# A nanobody against a helix and strand of monooxygenase YdhR

On the bacterial monooxygenase YdhR, a helix and a nearby strand present a mixed surface, with glutamate, histidine and lysines beside leucines and an isoleucine. A binder must cover the greasy side chains without stranding the polar ones away from water.

Target sequence: MTFALLQVDFPFSGPWGQGLEGISHDLAADIASEPGLRWKIWTECQDQRVAGGLYLFESHAFAEKYLLKHSKRLADFGVQDLRAIIFDVNDALTAMTRGPI

Starting nanobody: QVQLQESGGGLVQAGGSLRLSCTTSGRTSSIRVMSWFRQAPGEEREFVGAIFKRSDATDYADSVKGRFTISRDNAKNTFYLQMNSLKTEDTAVYYCAAARGYTWRLPSDADYWGQGTQVTVSS

Backbone model:
Amino acid sequence: MTFALLQVDFPFSGPWGQGLEGISHDLAADIASEPGLRWKIWTECQDQRVAGGLYLFESHAFAEKYLLKHSKRLADFGVQDLRAIIFDVNDALTAMTRGPI
Amino acid sequence: QVQLQESGGGLVQAGGSLRLSCTTSGRTSSIRVMSWFRQAPGEEREFVGAIFKRSDATDYADSVKGRFTISRDNAKNTFYLQMNSLKTEDTAVYYCAAARGYTWRLPSDADYWGQGTQVTVSS
Repeated sequence: MTFALLQVDFPFSGPWGQGLEGISHDLAADIASEPGLRWKIWTECQDQRVAGGLYLFESHAFAEKYLLKHSKRLADFGVQDLRAIIFDVNDALTAMTRGPI
Repeated sequence: QVQLQESGGGLVQAGGSLRLSCTTSGRTSSIRVMSWFRQAPGEEREFVGAIFKRSDATDYADSVKGRFTISRDNAKNTFYLQMNSLKTEDTAVYYCAAARGYTWRLPSDADYWGQGTQVTVSS
């Protein structure tokens, strides 16, 4: 099994923190059911006006399918200039540093 | 460098079908998305469709959904555009394109381009 890490970020005007939680609750529940997803870390940087996430997928194929769906969903929400990279995971180094794989 | 070569263009009657091929060579391991674009005279290049390398997931422009299908054959380093139910509005030069990133709907998203192949749909 070859894990893949999807890194996404995009320009975002808010809301932040609890405000983001409030508008994202249903989205988070949907993401929790995503095929092949092990976990997501939601990321936000208010000072730089950037939001995003780190997603551990069981494969690159799962990550790609999600990215296609999510990119369209975010575009419908008004998000532009989305950036994404799908990484291989170095299992040995990640385990040494207690990464949750 | 990645090299892309289109083939299969030609003249076809409206309602007909045509299959385009794009053969890839070079350092293709960096490619994430393969795409087709088209350009009619006097117009800008227009997104037609794309296929993701790892999943074979596809995305299509609304104007071609249900009529065009993208597929690939990894053994031949080739991907295809199957065009069915062709209309005169589909007349254009068709380009294959490749992207190293996960942006694919704009011409500026492509890192590599083929030379193009003409498709002409007659009434």

All structures and effects described here came from computation, and none from experiment. Residues are numbered sequentially along each chain, without an antibody numbering scheme, and every mutation is in the binder.

## 1. S55->V

The starting design had no reliable pose, so S55 in CDR2 had no assignable partners. With valine there, predicted association was disfavored relative to the start. The variant could not be placed either, leaving the loss unexplained.

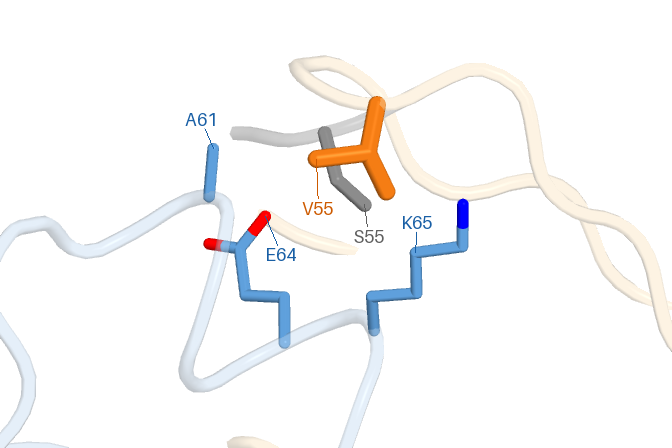
S55->V near target A61, E64 and K65, with the old side chain gray, the new one orange and target residues blue. The close-ups each come from a single predicted structure, whose polar contacts are dashed; some don't hold up in repeat predictions, and the text doesn't count them.

## 2. R54->G + S55->N

These CDR2 neighbors likewise had no defined contacts. For the double mutation, computed binding was lower than for the start. The pose remained uncertain, and neither change could be singled out.

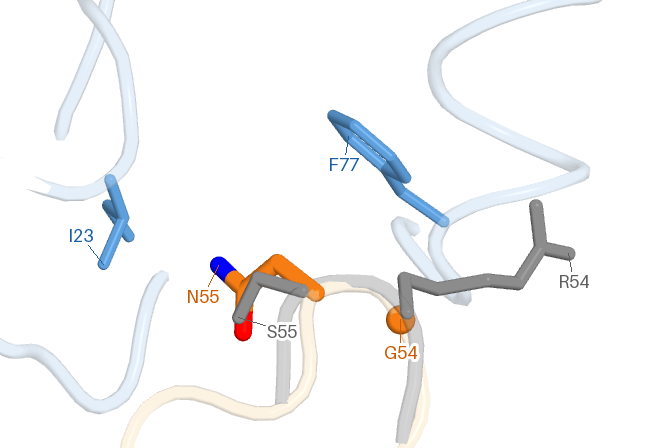
R54->G + S55->N with target I23 and F77, the old binder laid onto the new pose.

## 3. T58->M

T58, farther along CDR2, also lacked known partners. Methionine strengthened predicted binding and was carried forward. A credible pose emerged, yet M58 only grazed target L68, so direct contact hardly explained the gain.

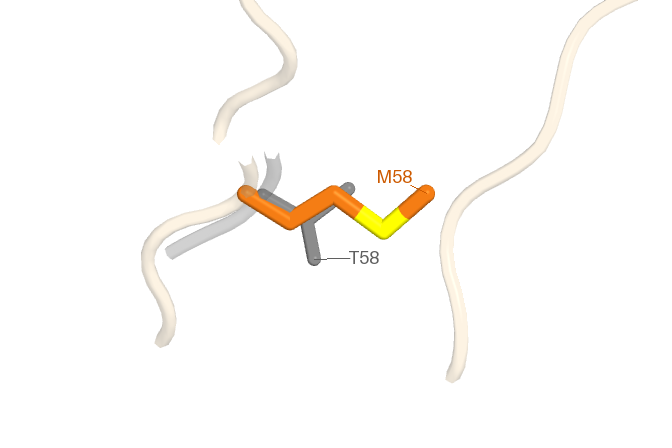
T58->M, with no target residue close enough to be drawn.

## 4. F52->H + T103->Y

F52 in CDR2 rested against target E64 and L68, while T103 in CDR3 brushed target L82. Modelling placed this variant far below the best design so far. No dependable pose survived. A more polar ring beside the leucine or extra bulk in CDR3 could have been responsible.

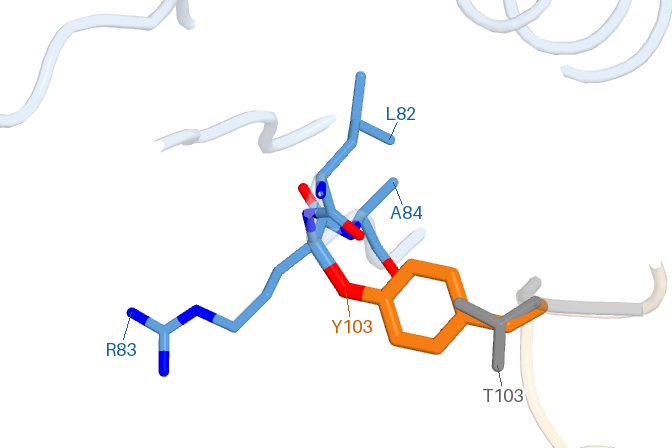
T103->Y beside target L82, R83 and A84.

## 5. K53->H + D59->K

In CDR2, K53 skimmed target E64, and D59 lay against target L68 while forming a salt bridge with target K72. This variant showed a large loss in predicted affinity and could no longer be placed. Turning a carboxylate into a lysine opposite another lysine plausibly caused repulsion, though H53 may have contributed.

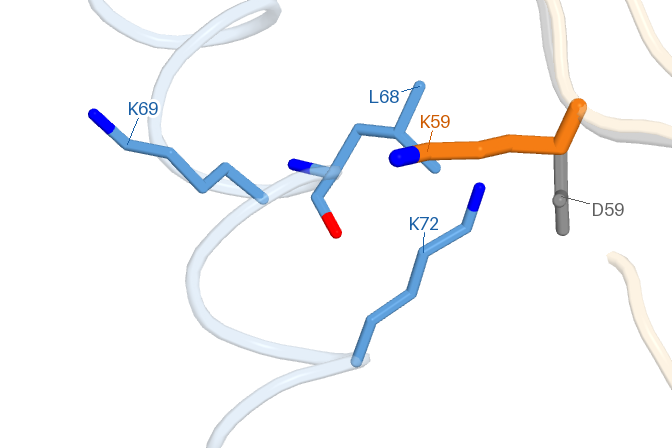
D59->K with target L68, K69 and K72, the variant laid onto the earlier pose.

## 6. F52->L

The F52 ring covered target E64 and L68. The binder bearing leucine was predicted to stick better than the best design so far, and took its place. L52 touched only E64, so added contact was not the reason. Perhaps a smaller hydrophobic side chain let the loop sit more comfortably against the helix.

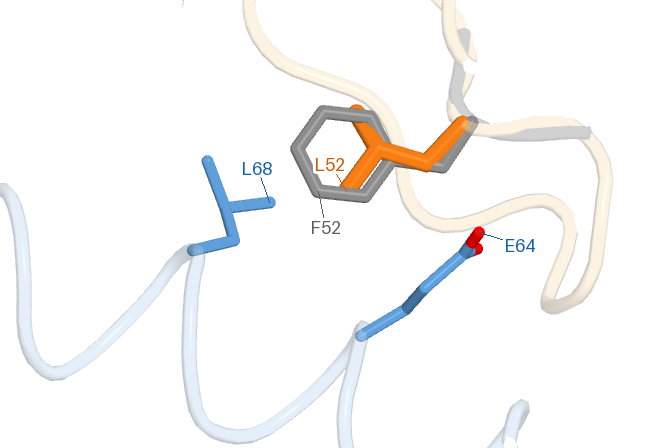
F52->L beside target E64 and L68.

## 7. R54->N + S55->W

R54 hydrogen-bonded to target H60 and, through the backbone, to target E64. S55 nestled among target A61, E64 and K65, also hydrogen-bonding to the glutamate. With both replaced, modelled association was strongly disfavored relative to the best design so far. The pose became unreliable, possibly because tryptophan could not fit the serine's niche, although the arginine was lost too.

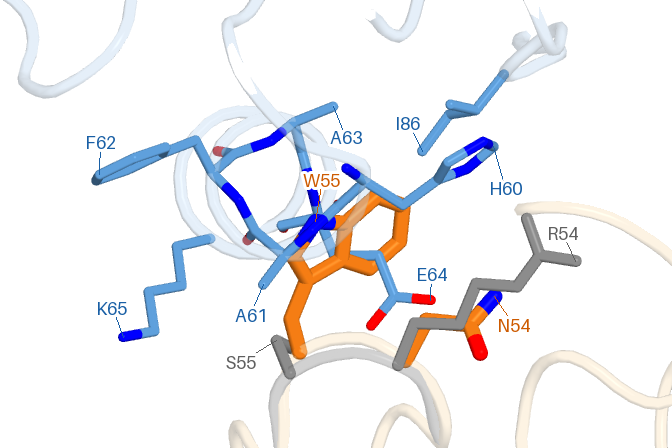
R54->N + S55->W with target H60 through K65 and I86, the variant laid onto the earlier pose.

## 8. R54->K + Y102->R

R54 lay across target H60 and E64. Y102 in CDR3 hydrogen-bonded to the same glutamate and leaned on target L67 and I86. For this pair, expected binding was far lower, with no trustworthy pose. Lysine preserved the charge at 54, so a charged side chain at the tyrosine's hydrophobic patch seemed the likelier problem.

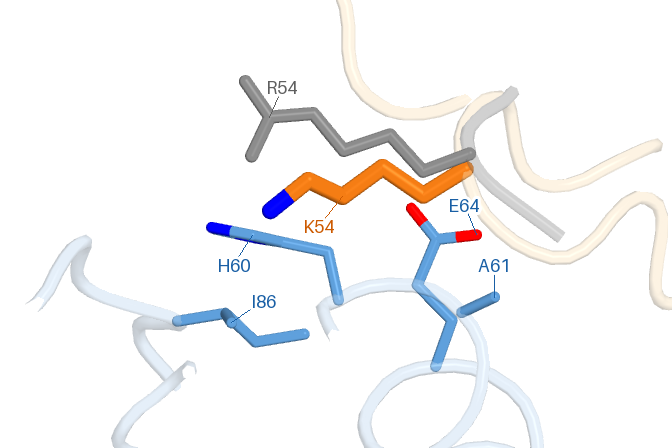
R54->K with target H60, A61, E64 and I86, the variant laid onto the earlier pose.

## 9. L52->I

L52 sat against target E64. Its isomer greatly weakened predicted binding and left the interface undefined. Since size and hydrophobicity hardly changed, shape was the probable cause: isoleucine branches next to the backbone, where it may have crowded the loop.

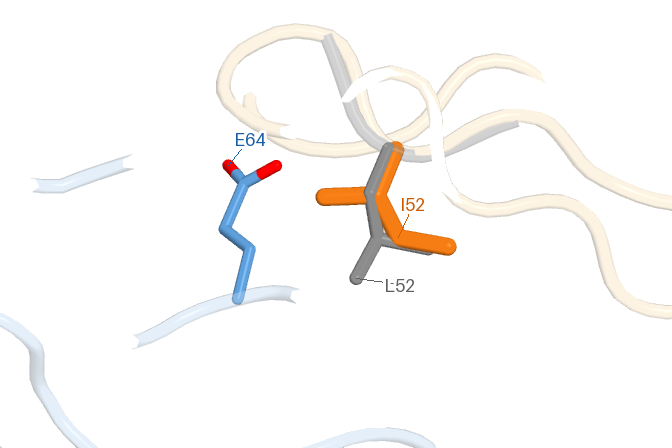
L52->I with target E64, the variant laid onto the earlier pose.

## 10. R54->L + Y102->F

R54 and Y102 made hydrogen bonds to target H60 and E64, respectively. The calculation put their nonpolar replacements far below the best design so far, without a settled pose. Neither new side chain could form those bonds, which suggested that at least one mattered.

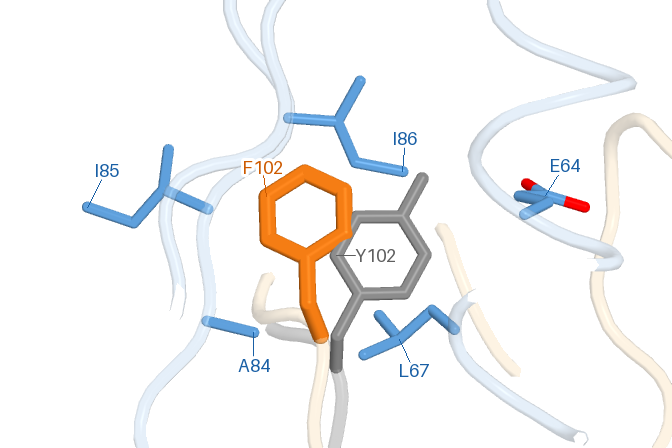
Y102->F among target E64, L67, A84, I85 and I86.

## 11. R54->K + T103->E

R54 engaged target H60 and E64, whereas T103 scarcely reached target L82. The variant gave essentially no change in predicted affinity and was not kept. K54 lost the hydrogen bond to H60 but retained the packing and backbone bond, and E103 stayed peripheral. This tolerance of lysine pointed to Y102->R as the main trouble in variant 8.

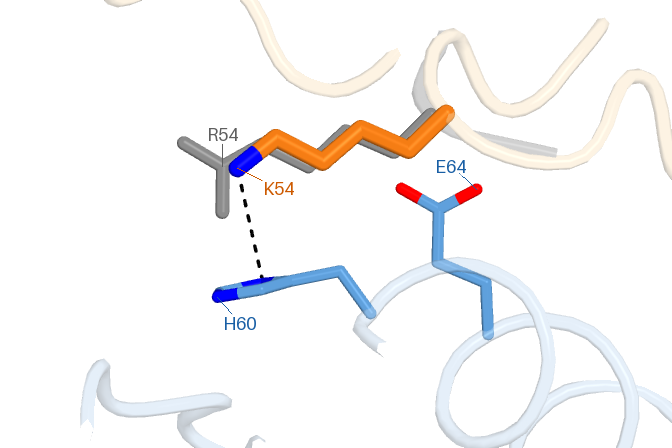
R54->K beside target H60 and E64.

## 12. D59->E + L106->K

By now D59 contacted only target L68, and L106 in CDR3 had no consistent partner. The binder bearing both mutations was expected to stick better, and became the best design so far. E59 stayed on L68, while K106 just reached target D81. Elsewhere, binder L52 gained contact with L68 and binder R105 hydrogen-bonded to target S71, suggesting that both loops had settled differently.

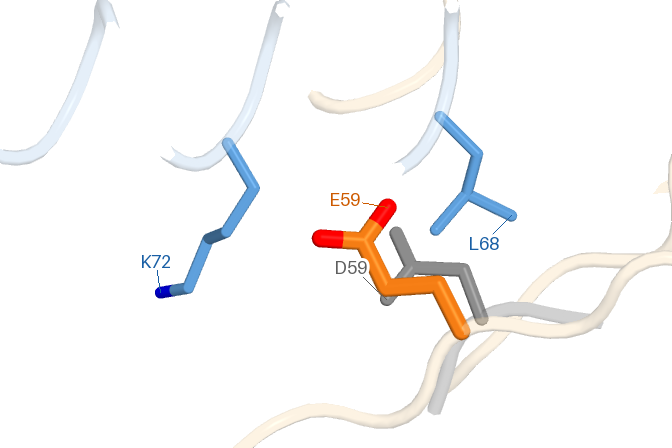
D59->E beside target L68 and K72.

## 13. L52->Y

L52 now touched both E64 and L68 on the target helix. With tyrosine, predicted association was heavily disfavored relative to the best design so far. No clear pose remained. Phenylalanine had allowed one in an earlier background, so the hydroxyl's added length and polarity may have been too much.

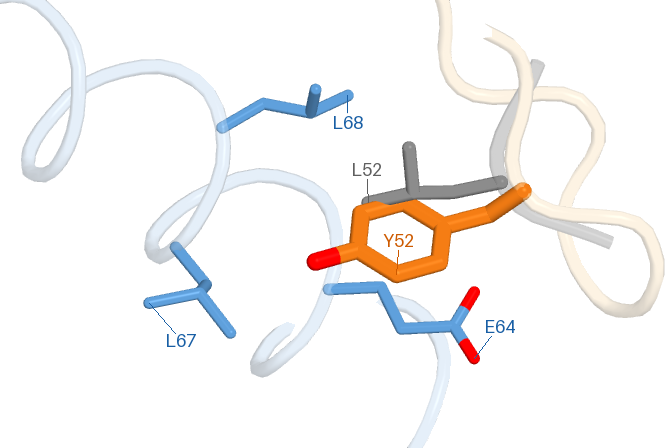
L52->Y near target E64, L67 and L68.

## 14. R105->L

R105 in CDR3 lay against target S71 and hydrogen-bonded to it. For leucine, computed binding was much lower, and the binder could not be positioned reliably. The shorter, nonpolar side chain presumably could not replace arginine's reach or its bond to the serine.

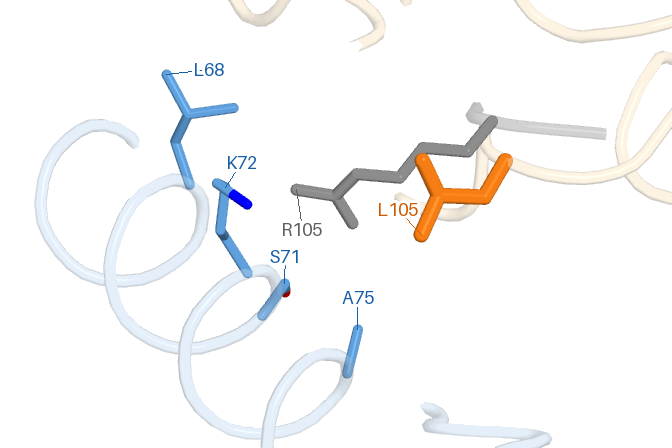
R105->L near target L68, S71, K72 and A75.

## 15. R54->S

R54 stretched over target H60 and E64, hydrogen-bonding to both. Serine weakened modelled binding. S54 still touched both residues and kept the backbone bond, but traded the bond to H60 for another to E64. Lysine had lost that H60 bond without evident cost, so length or positive charge probably mattered more.

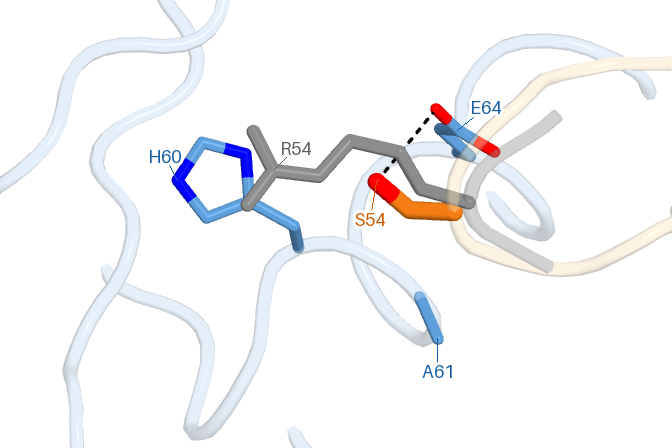
R54->S beside target H60, A61 and E64.

## 16. K53->L

K53 made only glancing contact with target E64. The prediction placed leucine above the best design so far, and it was retained. L53 touched the glutamate just as lightly, so the contacts offered no explanation.

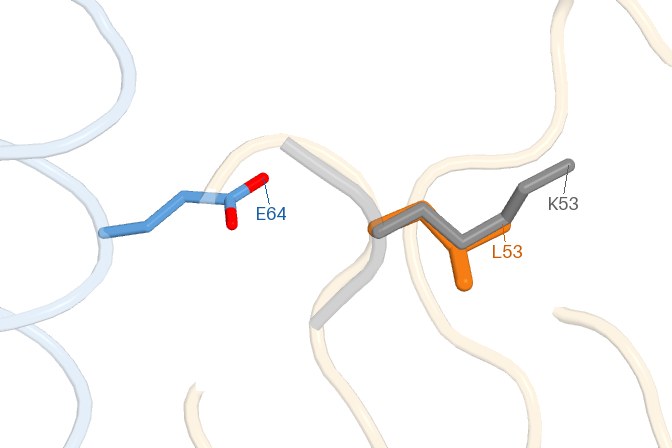
K53->L beside target E64.

## 17. Y102->I + W104->I

Y102 hydrogen-bonded to target E64 and spanned target L67, A84 and I86, while W104, also in CDR3, covered target L67 and L68. This variant suffered a large loss in computed affinity and had no convincing pose. Hydrophobicity alone apparently could not replace two broad rings and a hydroxyl, although the two mutations were not separated.

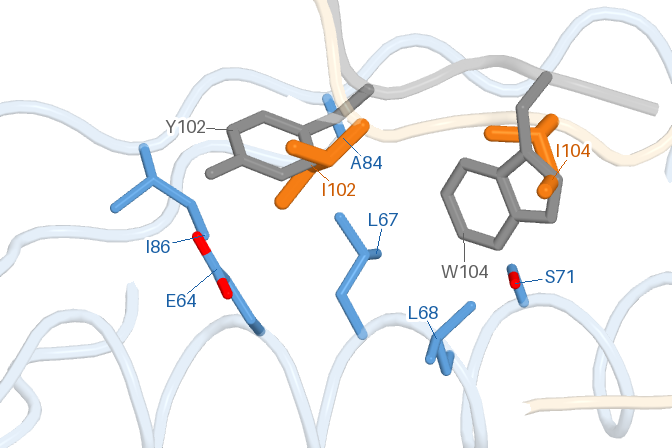
Y102->I + W104->I among target E64, L67, L68, S71, A84 and I86.

## 18. L52->V

L52 still bridged target E64 and L68. The binder bearing valine was predicted to stick far worse than the best design so far. Its pose was unresolved, as with isoleucine, supporting the idea that branching beside the backbone suited this position poorly.

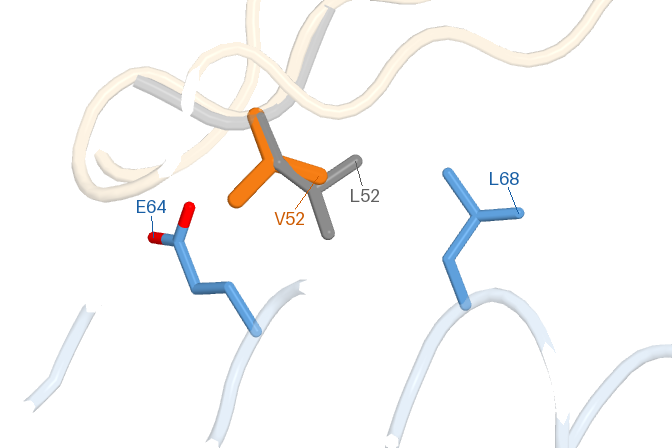
L52->V with target E64 and L68, the variant laid onto the earlier pose.

## 19. E59->D

E59 rested on target L68. With aspartate restored and binder K106 still present, modelled association was disfavored relative to the best design so far. D59 kept the L68 contact and formed a salt bridge with target K72. However, binder L52 left L68, and binder R105 lost its bond to target S71 and sat near the like charge of K72. Glutamate's extra methylene probably supported an arrangement worth more than the salt bridge.

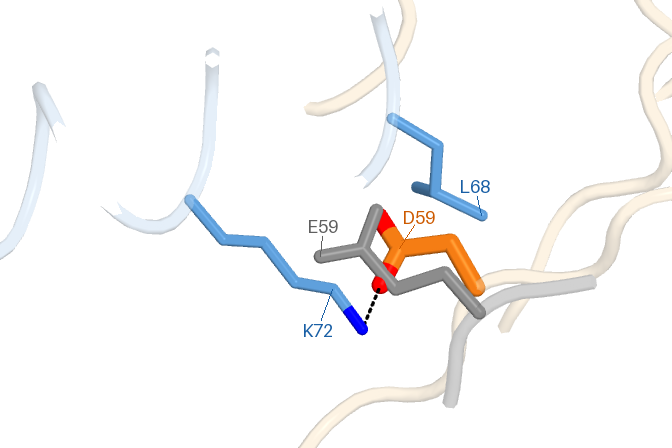
E59->D beside target L68 and K72.

## The best design and what the site favored

The best design overall was variant 16, carrying F52->L + K53->L + T58->M + D59->E + L106->K. It had a well-defined modelled interface and was predicted to bind far better than the start, although the binder's framework K65 lay near the like charge of target K72.

Final sequence: QVQLQESGGGLVQAGGSLRLSCTTSGRTSSIRVMSWFRQAPGEEREFVGAILLRSDAMEYADSVKGRFTISRDNAKNTFYLQMNSLKTEDTAVYYCAAARGYTWRKPSDADYWGQGTQVTVSS

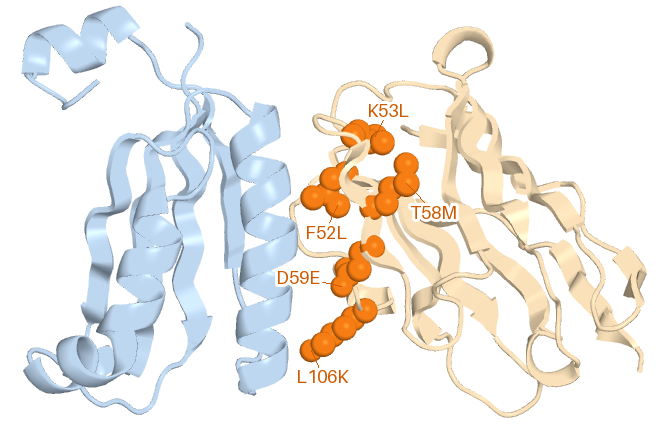
The whole final complex, with the target pale blue, the binder pale orange and side chains that differ from the start as orange spheres.

The predictions favored a binder that surrounded target E64 with hydrogen bonds, from binder S55, Y102 and the backbone contact at 54, while covering the hydrophobic surface beside it. In CDR3, that meant keeping the aromatic pair Y102 and W104 over target L67, L68, A84 and I86, with R105 reaching target S71. In CDR2, they favored leucine at 52, a long positive side chain at 54, a small polar serine at 55 and glutamate at 59. Binder L53 and M58 helped for reasons the contacts did not reveal, and K106 was never tested alone.

The predictions argued against beta-branched residues or rings at 52, valine at 55, serine at 54 and leucine at 105. Less certainly, because the mutations came in pairs, they also disfavored bulk at 55, positive charge at 59 and any of the tried replacements for Y102.